# Mutational analysis of a nanobody against a DUF6129 protein

The target was a DUF6129 domain-containing protein from Pseudomonadota.

Target sequence: MISQTLLDDVVRQAEQGVLGESLLASLRSAHPGVHFTCCMDDDVVVNAKPVVERPGFNVYLVNSCDHCSVLTNDLDSASGIVLAEIIED

Starting nanobody, numbered sequentially along the chain: EVQLVESGGGVVQPGGSLRLSCAASGFTISSYEMAWYRQAAGIERELIASISRLGILYYVDSVKGRFTISRDNSENTMYLQMNSLRAEDTGLYYCARIERRGTYEIYWGQGTLVTVSS

All structures, and every gain, loss or lack of change in binding, were computed rather than measured.

## 1. Ser50Tyr + Ile56Trp

In the binder's CDR2, Ser50 lay against target Val45, and Ile56 against target Leu71. With aromatic residues at both positions, predicted affinity fell sharply. No reliable pose emerged, possibly because one or both rings were too large for the space.

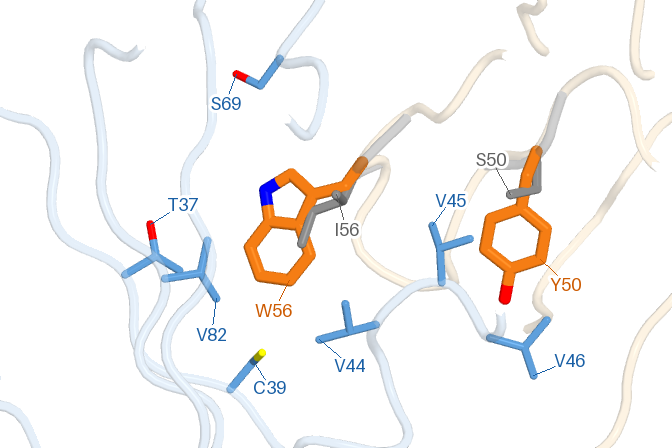
Ile56Trp and Ser50Tyr near target Val44, Val45 and Val82, with old side chains gray, new ones orange and target residues blue. These views use one predicted model apiece and draw its polar contacts as dashes; the text counts only contacts that most of the models share.

## 2. Leu54Ile + Tyr58Leu

Binder Leu54 touched target Cys39 and Asp43, while Tyr58 met target Val45 and Asn47. Computed binding went up, and this variant became the parent sequence. Both new residues kept those contacts, and Leu58 also reached target Leu71. An aliphatic side chain may have fitted this largely nonpolar patch better, although neither mutation was tested alone.

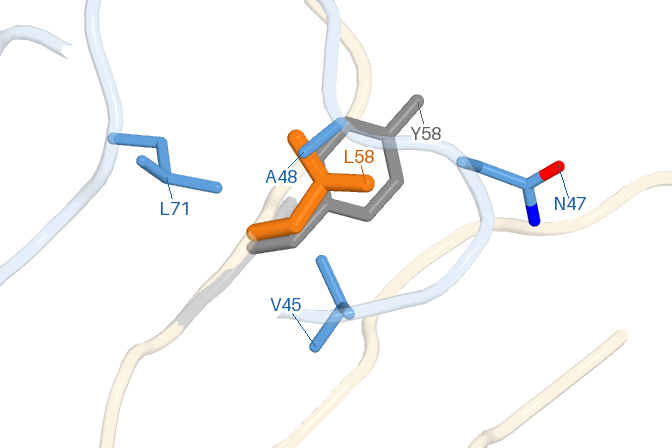
Tyr58Leu with target Val45, Asn47 and Leu71.

## 3. Ile56Pro + Ile98Leu + Arg100Asn + Tyr104Arg

Binder Ile56 rested on target Leu71 and Val82, and in CDR3, Ile98 and Tyr104 grazed target Val46. Arg100 touched target Asp42 and Val46 and hydrogen-bonded to the backbone of Asp41, Asp42 and Val44. The variant was expected to be a much weaker binder and could not be placed reliably. Asparagine probably lacked arginine's reach, and proline may have distorted CDR2.

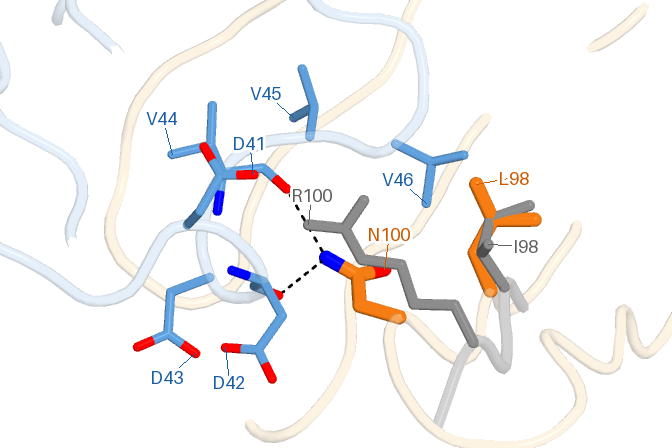
Arg100Asn and Ile98Leu beside target Asp41 to Val46.

## 4. Ser50Trp + Arg53Asp + Leu57Glu + Leu58Trp

Binder Ser50 and Leu58 shared target Val45, with Leu58 also touching target Asn47 and Leu71. Arg53 formed a salt bridge with target Asp43, and Leu57 covered target Val70 while pairing with the backbone of Ser69 and Leu71. Predicted affinity decreased greatly, leaving no convincing pose. Charge repulsion and crowding by tryptophan were both plausible causes.

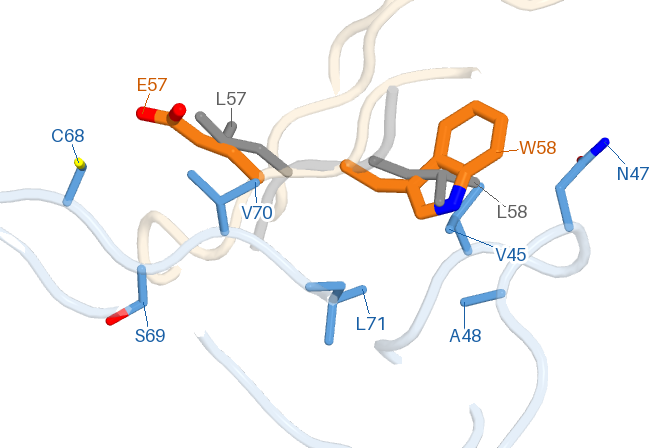
Leu58Trp and Leu57Glu near target Val45, Asn47, Val70 and Leu71.

## 5. Leu57Ile + Gly102Pro

Binder Leu57 lay along target Ser69 to Leu71, whereas Gly102 had no lasting contact. Predicted affinity rose, and both mutations entered the parent sequence. Contacts at these positions were unchanged, but Ile56 now touched target Val44, and Arg100 gained a salt bridge to target Asp42. Isoleucine may have favored an extended backbone, or proline may have stiffened CDR3.

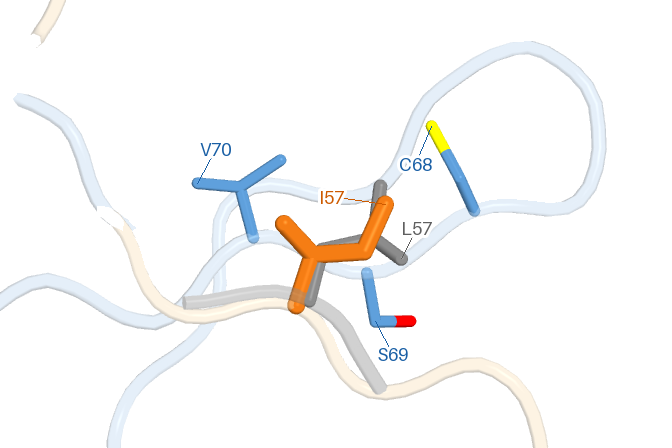
Leu57Ile beside target Cys68, Ser69 and Val70.

## 6. Ser52Thr + Arg53Lys + Ile57Tyr + Tyr104His

Binder Ser52 touched target Val44 and hydrogen-bonded to the backbone of Asp43, the salt-bridge partner of binder Arg53. Ile57 and Tyr104 met target Val70 and Val46, respectively. By the model, this variant was far less likely to bind. Its pose was uncertain, so the contacts could not identify the cause.

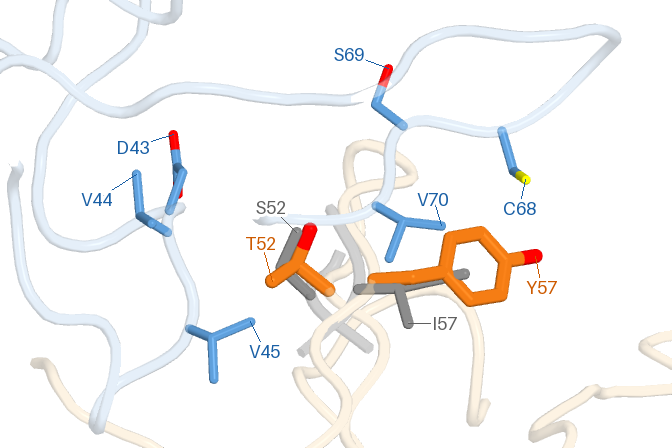
Ile57Tyr and Ser52Thr near target Asp43, Val44 and Val70.

## 7. Arg53Glu + Arg101Tyr

Binder Arg53 and Arg101 formed salt bridges with target Asp43 and Asp42, respectively. Computed binding went down steeply. Neither replacement held a contact, the pose shifted, and binder Arg100 lost its salt bridge too. This acidic helical turn of the target appeared to need positive partners.

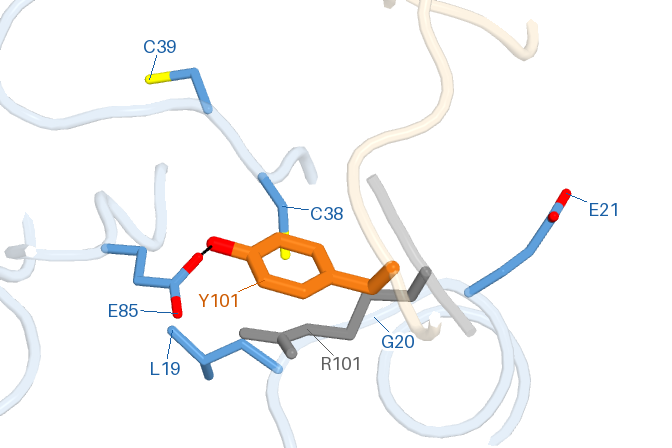
Arg101Tyr with target Glu21, Cys39 and Glu85, with the parent binder superposed on the variant's pose.

## 8. Ser50Val + Ile56Met

Binder Ser50 contacted target Val45, and Ile56 sat among target Val44, Leu71 and Val82. Predicted affinity decreased. Val50 kept its partner, but Met56 missed target Leu71. Among other rearrangements, Ser52 left target Val44, and Arg100 traded its salt bridge with target Asp42 for a backbone hydrogen bond. Unbranched methionine may have filled the hydrophobic site less well.

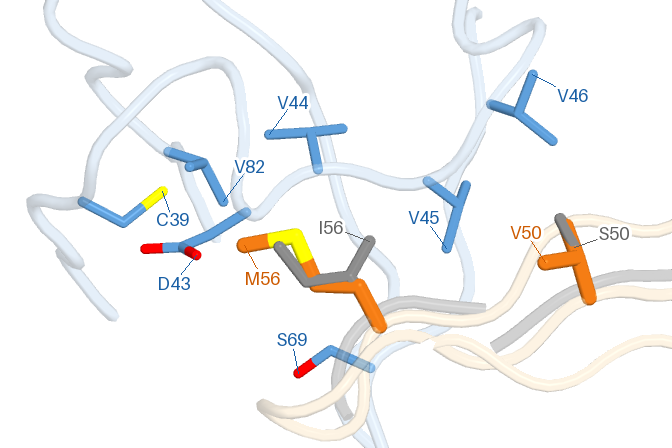
Ile56Met and Ser50Val near target Val44, Val45 and Val82.

## 9. Ser50Thr + Arg100Tyr

Binder Ser50 adjoined target Val45, while Arg100 engaged the target's Asp42 carboxylate, Val44 backbone and Val46. A large fall in predicted affinity followed. Thr50 retained its contact, but Tyr100 engaged only target Val46, through packing and a backbone hydrogen bond. Binder Tyr104 lost that valine, and Ser52 lost target Val44. The new bond probably could not replace arginine's charge.

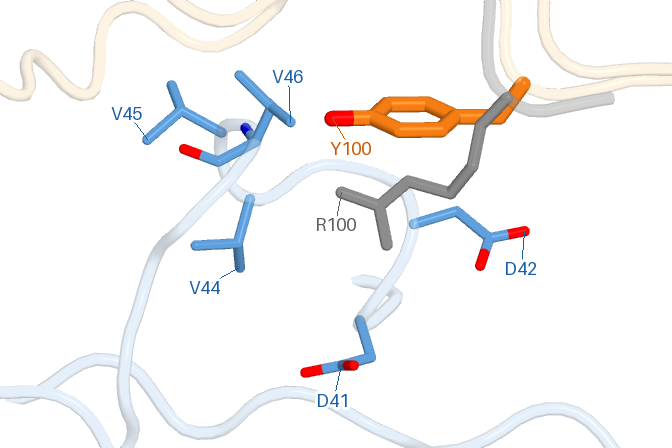
Arg100Tyr beside target Asp42, Val44 and Val46.

## 10. Ile29Val + Gly55Asn + Glu99Arg + Tyr104Phe

Binder Ile29 and Glu99 made no persistent contacts, Gly55 paired with the backbone of target Ser69, and Tyr104 touched target Val46. The variant was expected to be a stronger binder and became the parent sequence.

Asn55 kept the pairing, hydrogen-bonded to the backbone of target His67 and, together with binder Ile57, reached target Cys68. Phe104 still met target Val46. Val29 and Arg99 stayed unengaged, although added positive charge may have suited the acidic target. The Asn55 contacts offered the most direct explanation, but that mutation was not isolated.

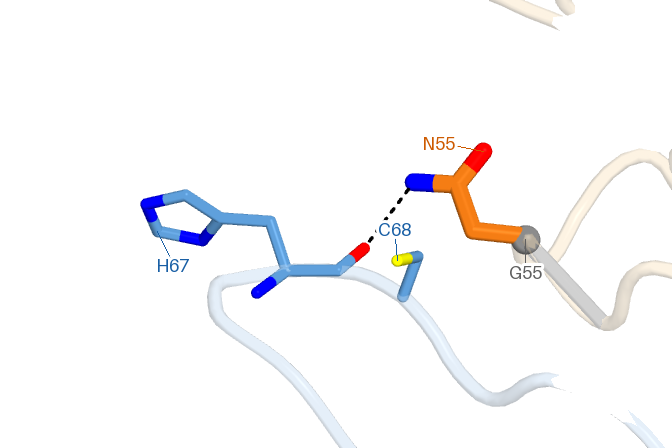
Gly55Asn with target His67 and Cys68.

## 11. Ser31Asp + Glu33Ile

Binder Ser31 had no stable partner, while Glu33 touched target Val45 and Val46 and hydrogen-bonded to the latter's backbone. Computed binding went down. Asp31 remained free and Ile33 kept only target Val45. Leu58 moved from target Asn47 to Ala48, and binder Arg100 lost its salt bridge. Isoleucine's inability to accept a side-chain hydrogen bond likely contributed.

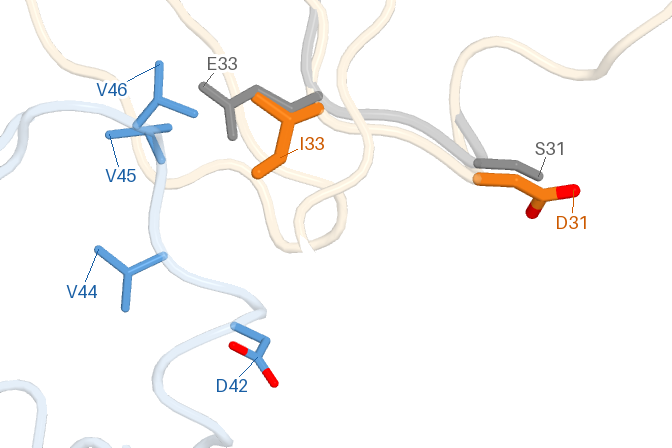
Glu33Ile and Ser31Asp near target Asp42, Val45 and Val46.

## 12. Ser52His + Arg100Tyr

Binder Ser52 hydrogen-bonded to the target backbone at Asp43, and Arg100 did so at Asp41 and Val44 while pairing with target Asp42. Predicted affinity fell markedly, and no dependable pose was found. Histidine may have been too bulky for serine's place, compounding the loss of arginine.

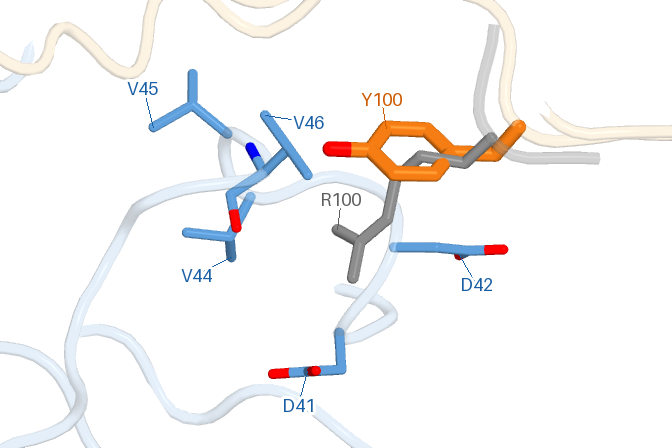
Arg100Tyr with target Asp41, Asp42 and Val44.

## 13. Ile56Asn + Tyr59Arg + Arg100Ile + Phe104Gly

Binder Ile56 contacted target Val44, Leu71 and Val82, and Tyr59 met target Val70. Phe104 shared target Val46 with Arg100, which also held target Asp42 and the nearby backbone. The model made binding much less likely and settled on no clear pose, presumably because hydrophobic and polar anchors disappeared together.

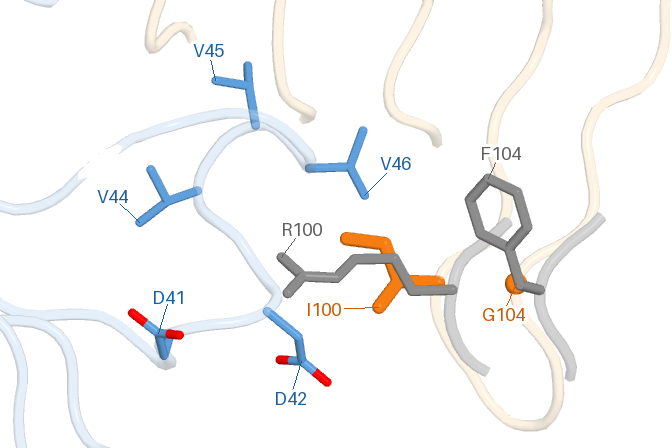
Arg100Ile and Phe104Gly near target Asp42, Val44 and Val46.

## 14. Glu33Phe + Ile54Arg + Arg100Asn + Arg101Lys

Binder Glu33 and Arg100 hydrogen-bonded to the target backbone, and Ile54 touched target Cys39 and Asp43. Both arginines paired with target Asp42, and Arg101 also with target Asp89. Computed binding dropped heavily, with no trustworthy pose. Disruption of this polar network was a likely cause.

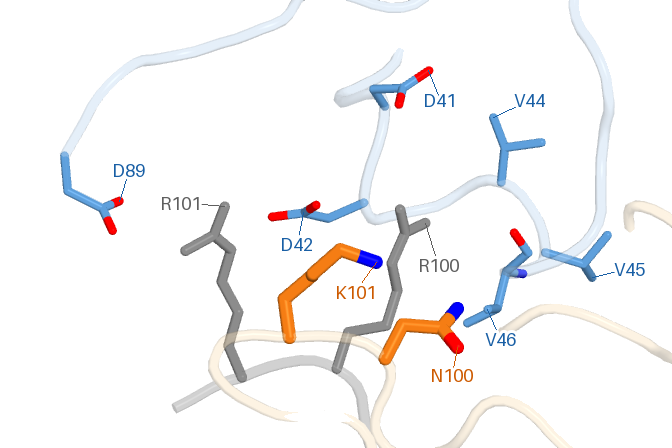
Arg100Asn and Arg101Lys near target Asp42 and Asp89, with the variant superposed on the parent's pose.

## 15. Ile54Asp + Arg101Lys

Binder Ile54 lay against target Cys39 and Asp43, and Arg101 bridged target Asp42 and Asp89. This variant was expected to be a weaker binder. Asp54 placed a negative charge beside target Asp43, while Lys101 retained only target Asp42. Repulsion and the missing salt bridge may each have mattered.

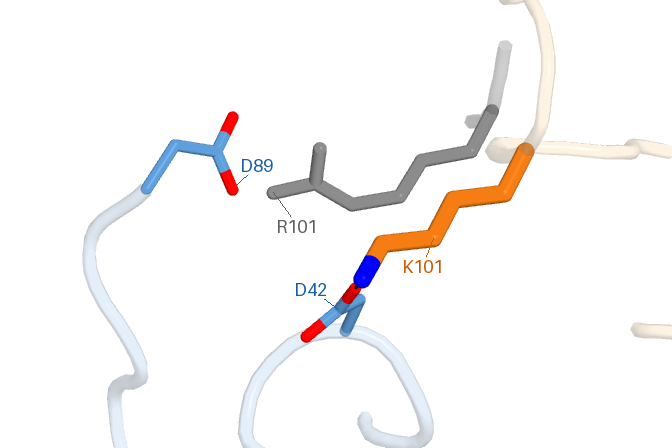
Arg101Lys with target Asp42 and Asp89.

## 16. Asn55His + Tyr59Lys

Binder Asn55 engaged target His67, Cys68 and Ser69, and Tyr59 covered target Val70. Predicted affinity fell. His55 kept only the backbone pairing with target Ser69, and Lys59 found no regular partner, suggesting a looser hold on this strand.

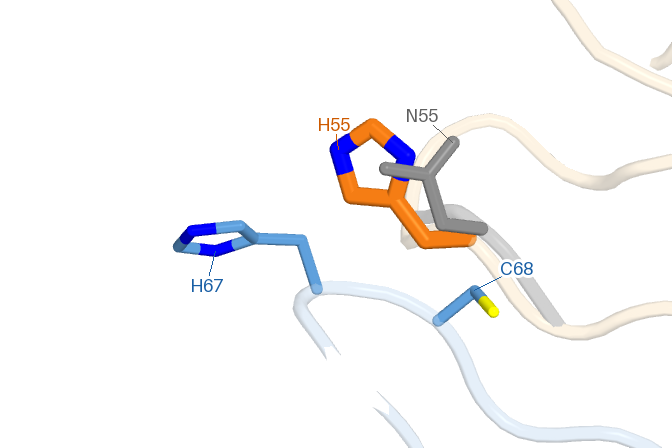
Asn55His beside target His67 and Cys68.

## 17. Ser52Phe + Arg101Asn

Binder Ser52 met target Val44 and the Asp43 backbone, while Arg101 paired with target Asp42 and Asp89. Predicted affinity decreased substantially. Phe52 touched target Asp43 without a hydrogen bond, and Asn101 only brushed target Asp42. Binder Arg53 gained packing, but Ile54 and Ile56 each lost a contact and Arg100 its salt bridge. The ring may have displaced its neighbors while asparagine removed useful charge.

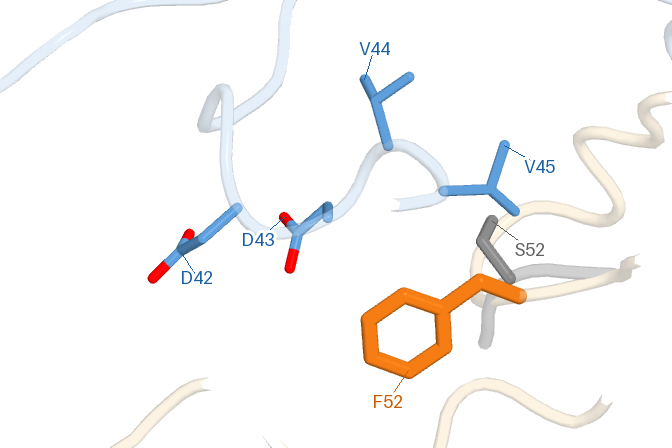
Ser52Phe near target Asp42 to Val45.

## The preferred design and its interface

Variant 10 was the best overall, with predicted affinity far above that of the starting nanobody. It carried Ile29Val + Leu54Ile + Gly55Asn + Leu57Ile + Tyr58Leu + Glu99Arg + Gly102Pro + Tyr104Phe.

Final sequence: EVQLVESGGGVVQPGGSLRLSCAASGFTVSSYEMAWYRQAAGIERELIASISRINIILYVDSVKGRFTISRDNSENTMYLQMNSLRAEDTGLYYCARIRRRPTFEIYWGQGTLVTVSS

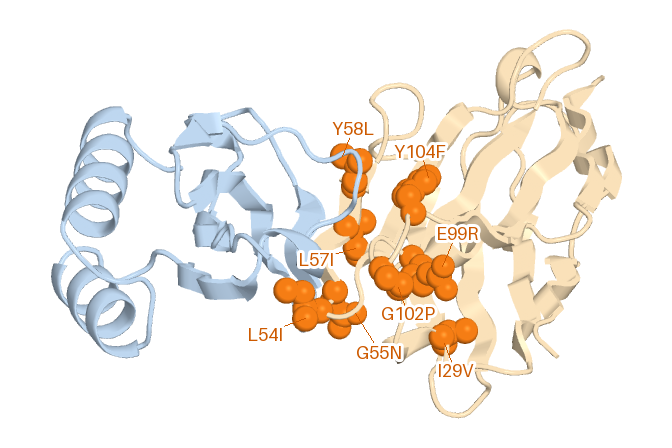
The final complex, with the target pale blue, the binder pale orange and side chains differing from the start as orange spheres.

The predictions favored a CDR2 whose backbone paired with target Ser69 and Leu71, with Asn55 extending the hydrogen bonding to target His67. Branched aliphatic side chains at binder positions 54, 56, 57 and 58 covered target Cys39, Val44, Val45, Val70, Leu71 and Val82. Aromatic rings at binder positions 59 and 104 suited target Val70 and Val46.

They also favored arginines at binder positions 53, 100 and 101 opposite target Asp43, Asp42 and Asp89, with binder Glu33, Ser52 and Arg100 hydrogen-bonding to the target backbone. Although mutations were always tested in combination, the predictions argued against enlarging binder Ser50 or Ser52, replacing Ile56 or these arginines, and placing acidic residues at positions 53 or 54.